# Side-chain edits in a minibinder against a bacterial nucleotidyl transferase domain protein

The target is a bacterial polymerase nucleotidyl transferase domain-containing protein.

Target sequence: MRKEEVLALLRSRWPELCALGVAELYLFGSLARGEARPRSDVDLLVAFATPPGFEGYWRVKEFLESLLGRPVDLVMKGALKPWAVSEVLGEAVRVA

Starting minibinder sequence: SAYLRFARSMLEAVRGTISPERYDRFLRAIEAAAANGPSDEVRRLFDELFEAYQRWKREVRFQ

Modelled complex:
Amino acid sequence: MRKEEVLALLRSRWPELCALGVAELYLFGSLARGEARPRSDVDLLVAFATPPGFEGYWRVKEFLESLLGRPVDLVMKGALKPWAVSEVLGEAVRVA
Amino acid sequence: SAYLRFARSMLEAVRGTISPERYDRFLRAIEAAAANGPSDEVRRLFDELFEAYQRWKREVRFQ
Repeated sequence: MRKEEVLALLRSRWPELCALGVAELYLFGSLARGEARPRSDVDLLVAFATPPGFEGYWRVKEFLESLLGRPVDLVMKGALKPWAVSEVLGEAVRVA
Repeated sequence: SAYLRFARSMLEAVRGTISPERYDRFLRAIEAAAANGPSDEVRRLFDELFEAYQRWKREVRFQ
């Protein structure tokens, strides 16, 4: 699955992601760099409007995996150290 | 359920980074949720497990 295809799917369902508590979503990693293999995980960085807890995180992860038909490595922006956030955002493509 | 399977997968992921006592507490919380649904204490333990999982994921992903 190509970067543009992933972005289009995510953007098409953005209101539903917002309803699940997502405030920001970014594509990063091999897909964002154009280096993905056909079966690569999808790397997503997420910021939630409020802390999601276990259930809130799980609901978003399940929705994303169902939508994309692929494993999602869902990384919380607020859980990263500042240097890691900078590295991810340096290559990231913002979904919406 | 997929919810409880995900909780179990989180627990197995963090097993090497938490004490055996914390592992047993999380496991019992998952078993209690499976048998009777989550109580407030079980929900709090799931959030603790979630925090341990986020720390572990950060180390695996950005190490």

All structures and outcomes here are computed predictions, with no laboratory measurement behind them.

## 1. F46K+R61K

For the F46K+R61K variant, predicted binding shows a loss relative to the starting design, which remains the reference (the best design so far). Both edits lie in binder helix 3. Lys46 trades nonpolar contact with target Phe54 for a salt bridge to target Glu55, and binder Asp47 loses its hydrogen bond to the Phe54 backbone. Lys61 keeps the salt bridges to target Asp43 and Asp73, so F46K is the likelier cause, although neither edit is isolated.

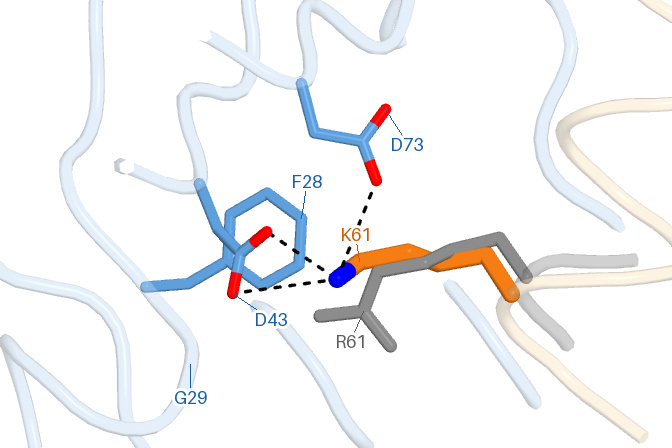
R61K is shown with target Phe28, Asp43 and Asp73, with the old side chain in gray, the new one in orange and target residues in blue. Here and below, any dashes link polar atoms that lie close in one sampled model; the description keeps to bonds found in a majority of the models.

## 2. A2W+F6L

The predicted grip of the A2W+F6L variant tightens, and it becomes the reference. In binder helix 1, Trp2 rests against target Trp58, which alanine only grazes. Leu6 retains the phenylalanine's contacts with target Phe54, Tyr57, Trp58 and Lys61. Either added aromatic contact or a better fit of the smaller leucine could account for the gain.

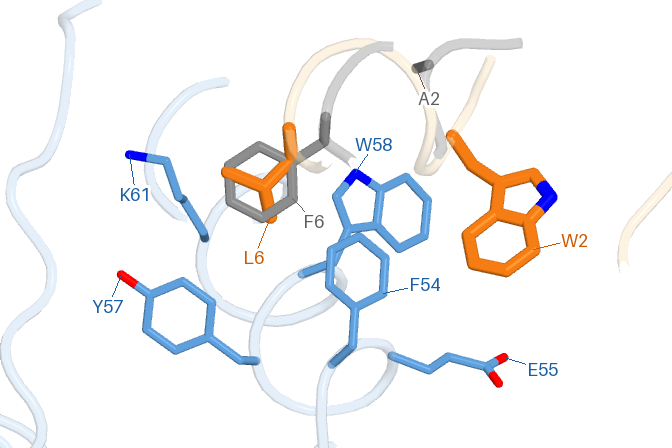
A2W+F6L is shown with target Phe54, Tyr57, Trp58 and Lys61.

## 3. E31R

The E31R variant is predicted to bind about as well as the reference and is not retained. Position 31, in binder helix 2, makes no lasting target contact with either side chain, which probably explains why reversing its charge matters little.

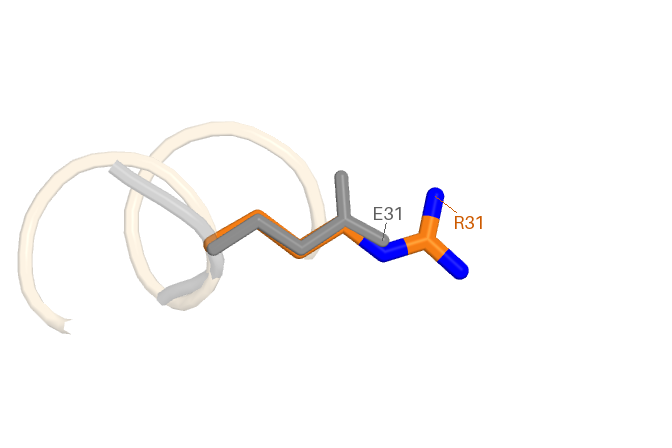
E31R is shown with no target residue near enough to draw.

## 4. F46N+R61E

Modelled binding of the F46N+R61E variant shows a large loss, and the reference stands. The variant cannot be placed reliably on the target, so any explanation rests on the old contacts. Polar asparagine presumably covers target Phe54 poorly compared with binder Phe46. Glutamate, meanwhile, would put a negative charge where binder Arg61 pairs with the target's acidic Asp43 and Asp73.

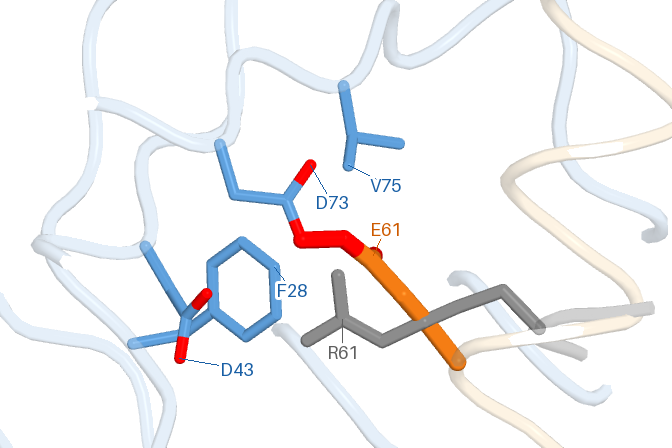
R61E is shown with target Phe28, Asp43, Asp73 and Val75.

## 5. F50L+K57D

The computed grip of the F50L+K57D variant loosens greatly, and both helix 3 edits are dropped. In the reference, binder Phe50 spans target Pro52, Gly53, Phe54, Tyr57 and Met76, while binder Lys57 pairs with target Asp73. The variant's binding geometry is uncertain, but leucine may underfill that broad patch, and aspartate may repel Asp73.

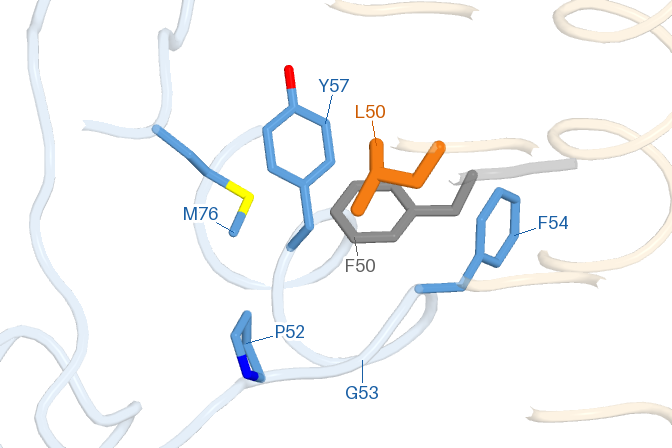
F50L is shown with target Pro52, Gly53, Phe54, Tyr57 and Met76.

## 6. Y3L

The Y3L variant is predicted to be a far weaker binder than the reference and is set aside. In binder helix 1, Leu3 still meets target Phe54 and also reaches Trp58, while binder Phe50 loses contact with target Pro52. These small shifts do not explain so large a loss, though tyrosine's flat ring may suit this aromatic surface better.

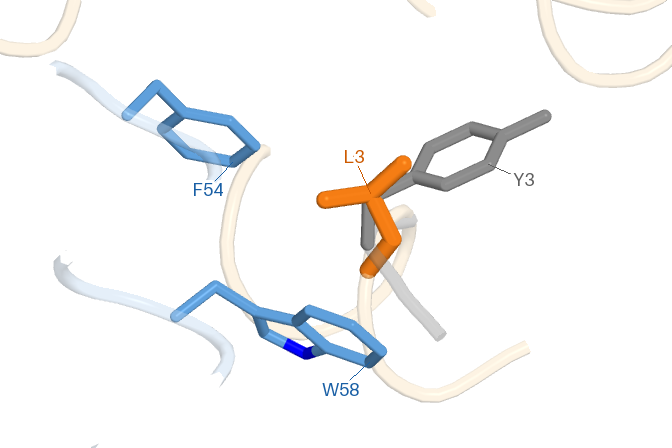
Y3L is shown with target Phe54 and Trp58.

## 7. R43I

For the R43I variant, the computed result is a loss of binding, leaving the reference unchanged. Arg43, in binder helix 3, forms a salt bridge with target Glu55, whereas isoleucine finds no consistent partner. Losing the charge pair is the probable cost, despite a new contact between binder Lys57 and target Val75.

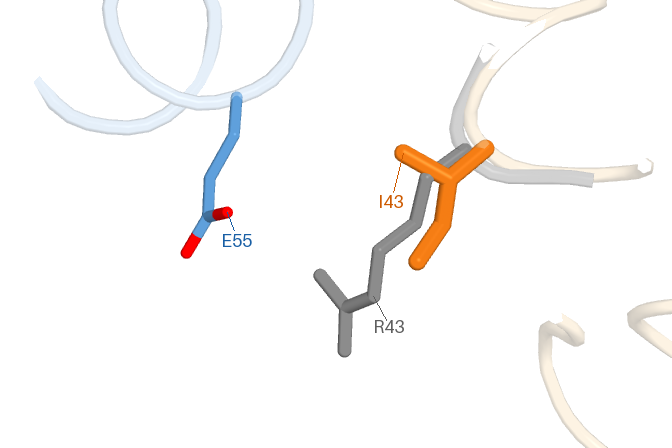
R43I is shown with target Glu55.

## 8. Q54I+F62Y

The modelled grip of the Q54I+F62Y variant loosens, so the reference stays. In binder helix 3, Ile54 touches target Met76 and Ala79, as glutamine does. Binder Tyr62 keeps the phenylalanine's contacts with target Val75 and Leu80 but gives up Phe28, Ala84 and Val88. The cost could lie there or in the β-branched isoleucine, which may fit the helix less well.

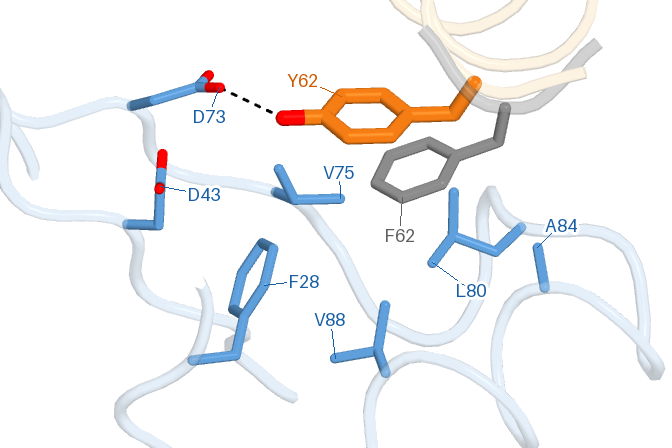
F62Y is shown with target Phe28, Val75, Leu80, Ala84 and Val88.

## 9. F46Y

The F46Y variant is expected to be a much weaker binder than the reference and is discarded. Adding only a hydroxyl to the binder ring that lies against target Phe54 leaves no dependable model of the complex. The site plausibly lacks either room or a hydrogen-bond partner for that group, consistent with the losses in variants carrying lysine or asparagine here.

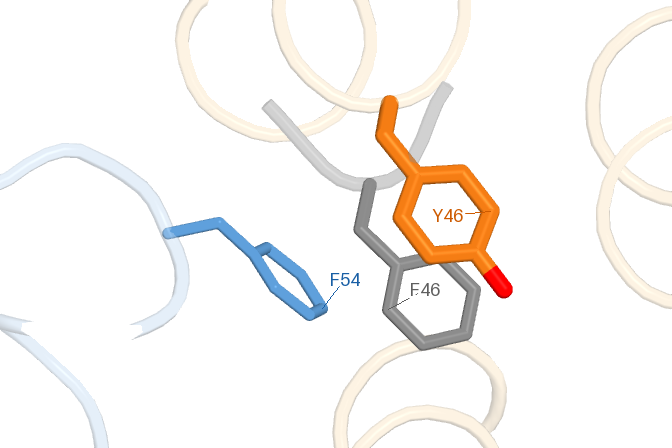
F46Y is shown with target Phe54.

## 10. F46M+D47Y

Predicted binding of the F46M+D47Y variant falls far below the reference, and neither edit is kept. Its placement on the target is unresolved. Methionine is nonpolar but lacks the ring that binder Phe46 sets against target Phe54, and bulky tyrosine is unlikely to reproduce binder Asp47's hydrogen bond to the Phe54 backbone. Either edit could be responsible.

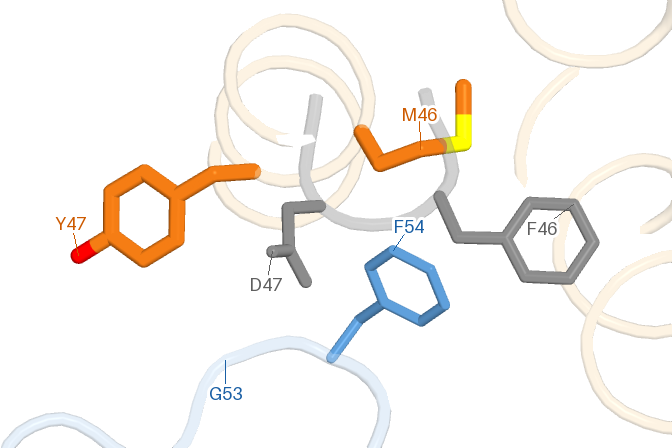
F46M+D47Y is shown with target Gly53 and Phe54.

## 11. A7T+D47P

The predicted grip of the A7T+D47P variant loosens sharply, and the reference holds. No trustworthy bound arrangement emerges. Threonine may crowd target Phe54 where the small Ala7 of binder helix 1 fits. Proline removes binder Asp47's hydrogen-bonding side chain and may also distort helix 3.

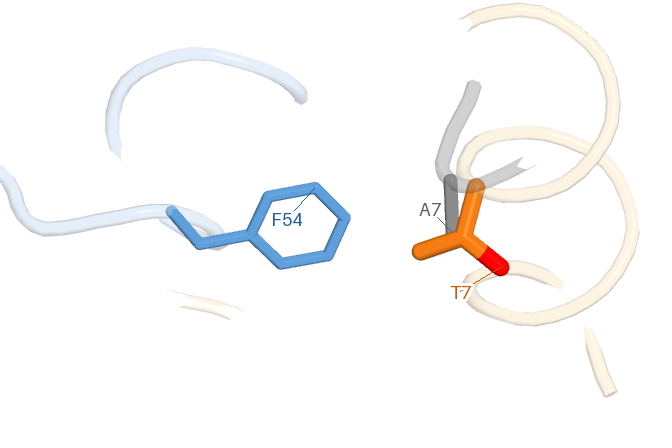
A7T is shown with target Phe54.

## 12. W2A+F62Y

The W2A+F62Y variant is a stronger predicted binder and becomes the reference. Binder Ala2 only skims target Trp58 and Glu62, while binder Tyr3 gains contact with target Glu55. Binder Tyr62 again narrows its nonpolar contacts to target Val75 and Leu80, but now hydrogen-bonds to Asp73.

That bond, absent in variant 8, may explain the different outcome, although the accompanying edit also differs. Binder Trp2 appears dispensable, which suggests, without proving, that F6L drives the gain in variant 2.

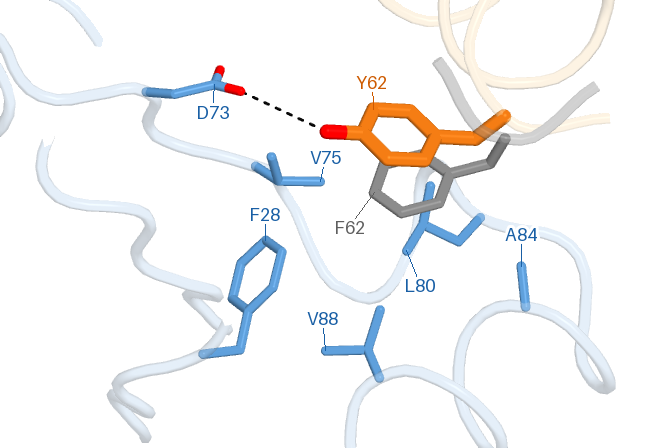
F62Y is shown with target Phe28, Asp73, Val75 and Leu80.

## 13. K57V

For the K57V variant, modelled binding shows a gain, making it the new reference. Valine gives up the lysine's salt bridge to target Asp73 and only brushes Val75, Ala79 and Leu80, while binder Tyr62 gains contact with target Ala84. A compact nonpolar side chain may let this end of helix 3 settle better, and Asp73 still has a partner in binder Arg61.

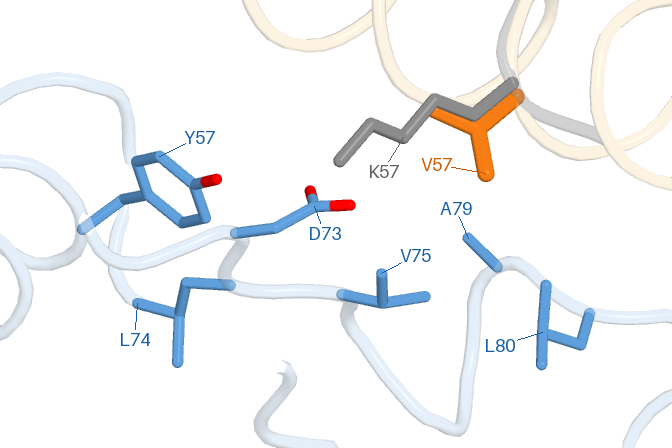
K57V is shown with target Asp73, Val75, Ala79 and Leu80.

## 14. M10F

The computed grip of the M10F variant neither tightens nor loosens appreciably, so Met10 stays in binder helix 1. Both side chains lie against target Phe54 and Tyr57, suggesting that methionine already supplies enough nonpolar surface.

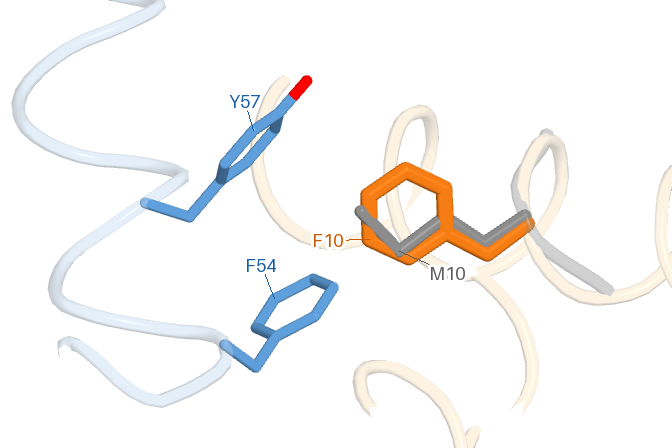
M10F is shown with target Phe54 and Tyr57.

## 15. Y3I+L6K

The Y3I+L6K variant is modelled as a far weaker binder than the reference and is not adopted. Binder Lys6 loses the leucine's contacts with target Phe54 and Tyr57 and brings a like charge near target Lys61. Binder Tyr62 also parts from target Ala84. Binder Ile3 still meets target Phe54 and Trp58, but given the Y3L result, losing the ring may contribute too.

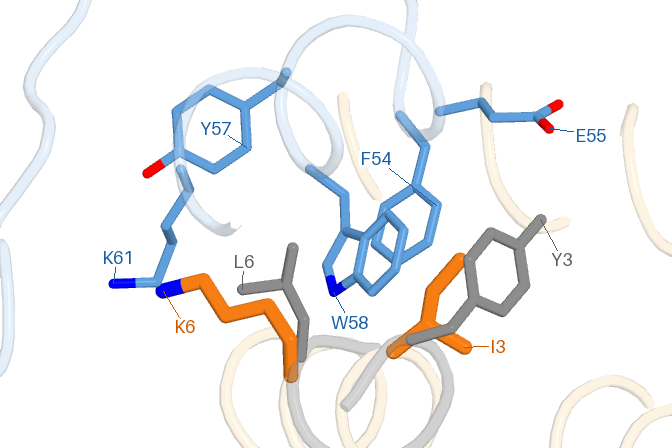
Y3I+L6K is shown with target Phe54, Tyr57, Trp58 and Lys61.

## 16. D47H+R58L

For the D47H+R58L variant, the predicted result is a large loss of binding, and the reference is kept. Binder His47 loses the aspartate's hydrogen bond to the target Phe54 backbone. Binder Leu58 touches target Leu80 and Lys81 but cannot replace the arginine's hydrogen bonds to the Ala79 and Leu80 backbone. Binder Glu59 also loses its salt bridge to target Lys81, and binder Tyr62 its contact with target Ala84. The missing polar anchors probably matter, though each edit's share is unknown.

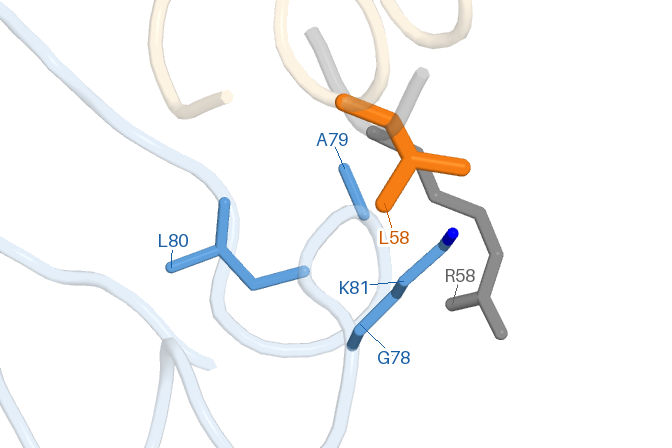
R58L is shown with target Gly78, Ala79, Leu80 and Lys81.

## What the predictions favor

The best design is variant 13, which carries F6L+K57V+F62Y relative to the start. It is predicted to bind far better than the starting design, with a confidently modelled interface.

Final sequence: SAYLRLARSMLEAVRGTISPERYDRFLRAIEAAAANGPSDEVRRLFDELFEAYQRWVREVRYQ

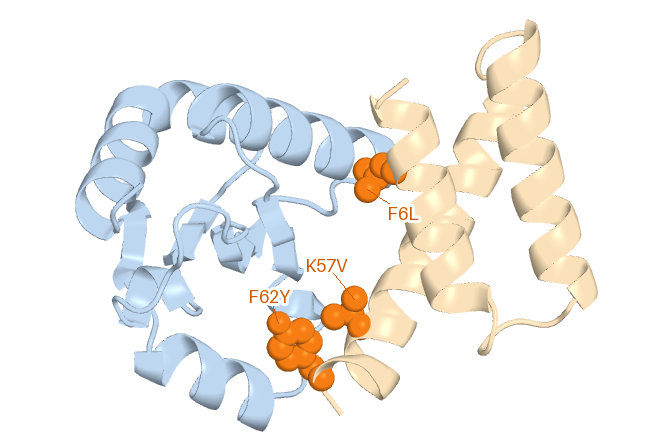
The final complex is shown with the target in pale blue, the binder in pale orange and the side chains that differ from the start as orange spheres.

The predictions favor a close nonpolar fit around target Phe54, Tyr57 and Trp58. The binder supplies it with aromatic Tyr3, Phe46 and Phe50, aliphatic Leu6, small Ala7, and either methionine or phenylalanine at position 10. Single edits support the choices at positions 3, 10 and 46, while the others rest on paired edits.

The favored polar anchors are binder Arg43 for target Glu55, binder Asp47 and Arg58 for the target backbone, and binder Arg61 for target Asp73. Near target Val75 and Leu80, valine does better than lysine at binder position 57, alongside an aromatic ring at position 62.

The predictions argue against replacing binder Phe46, even with tyrosine, trading Tyr3 for an aliphatic residue, or removing Arg43's salt bridge. With less certainty, they also disfavor losing the hydrogen bonds to the target backbone or placing like charges beside target Lys61, Asp43 or Asp73.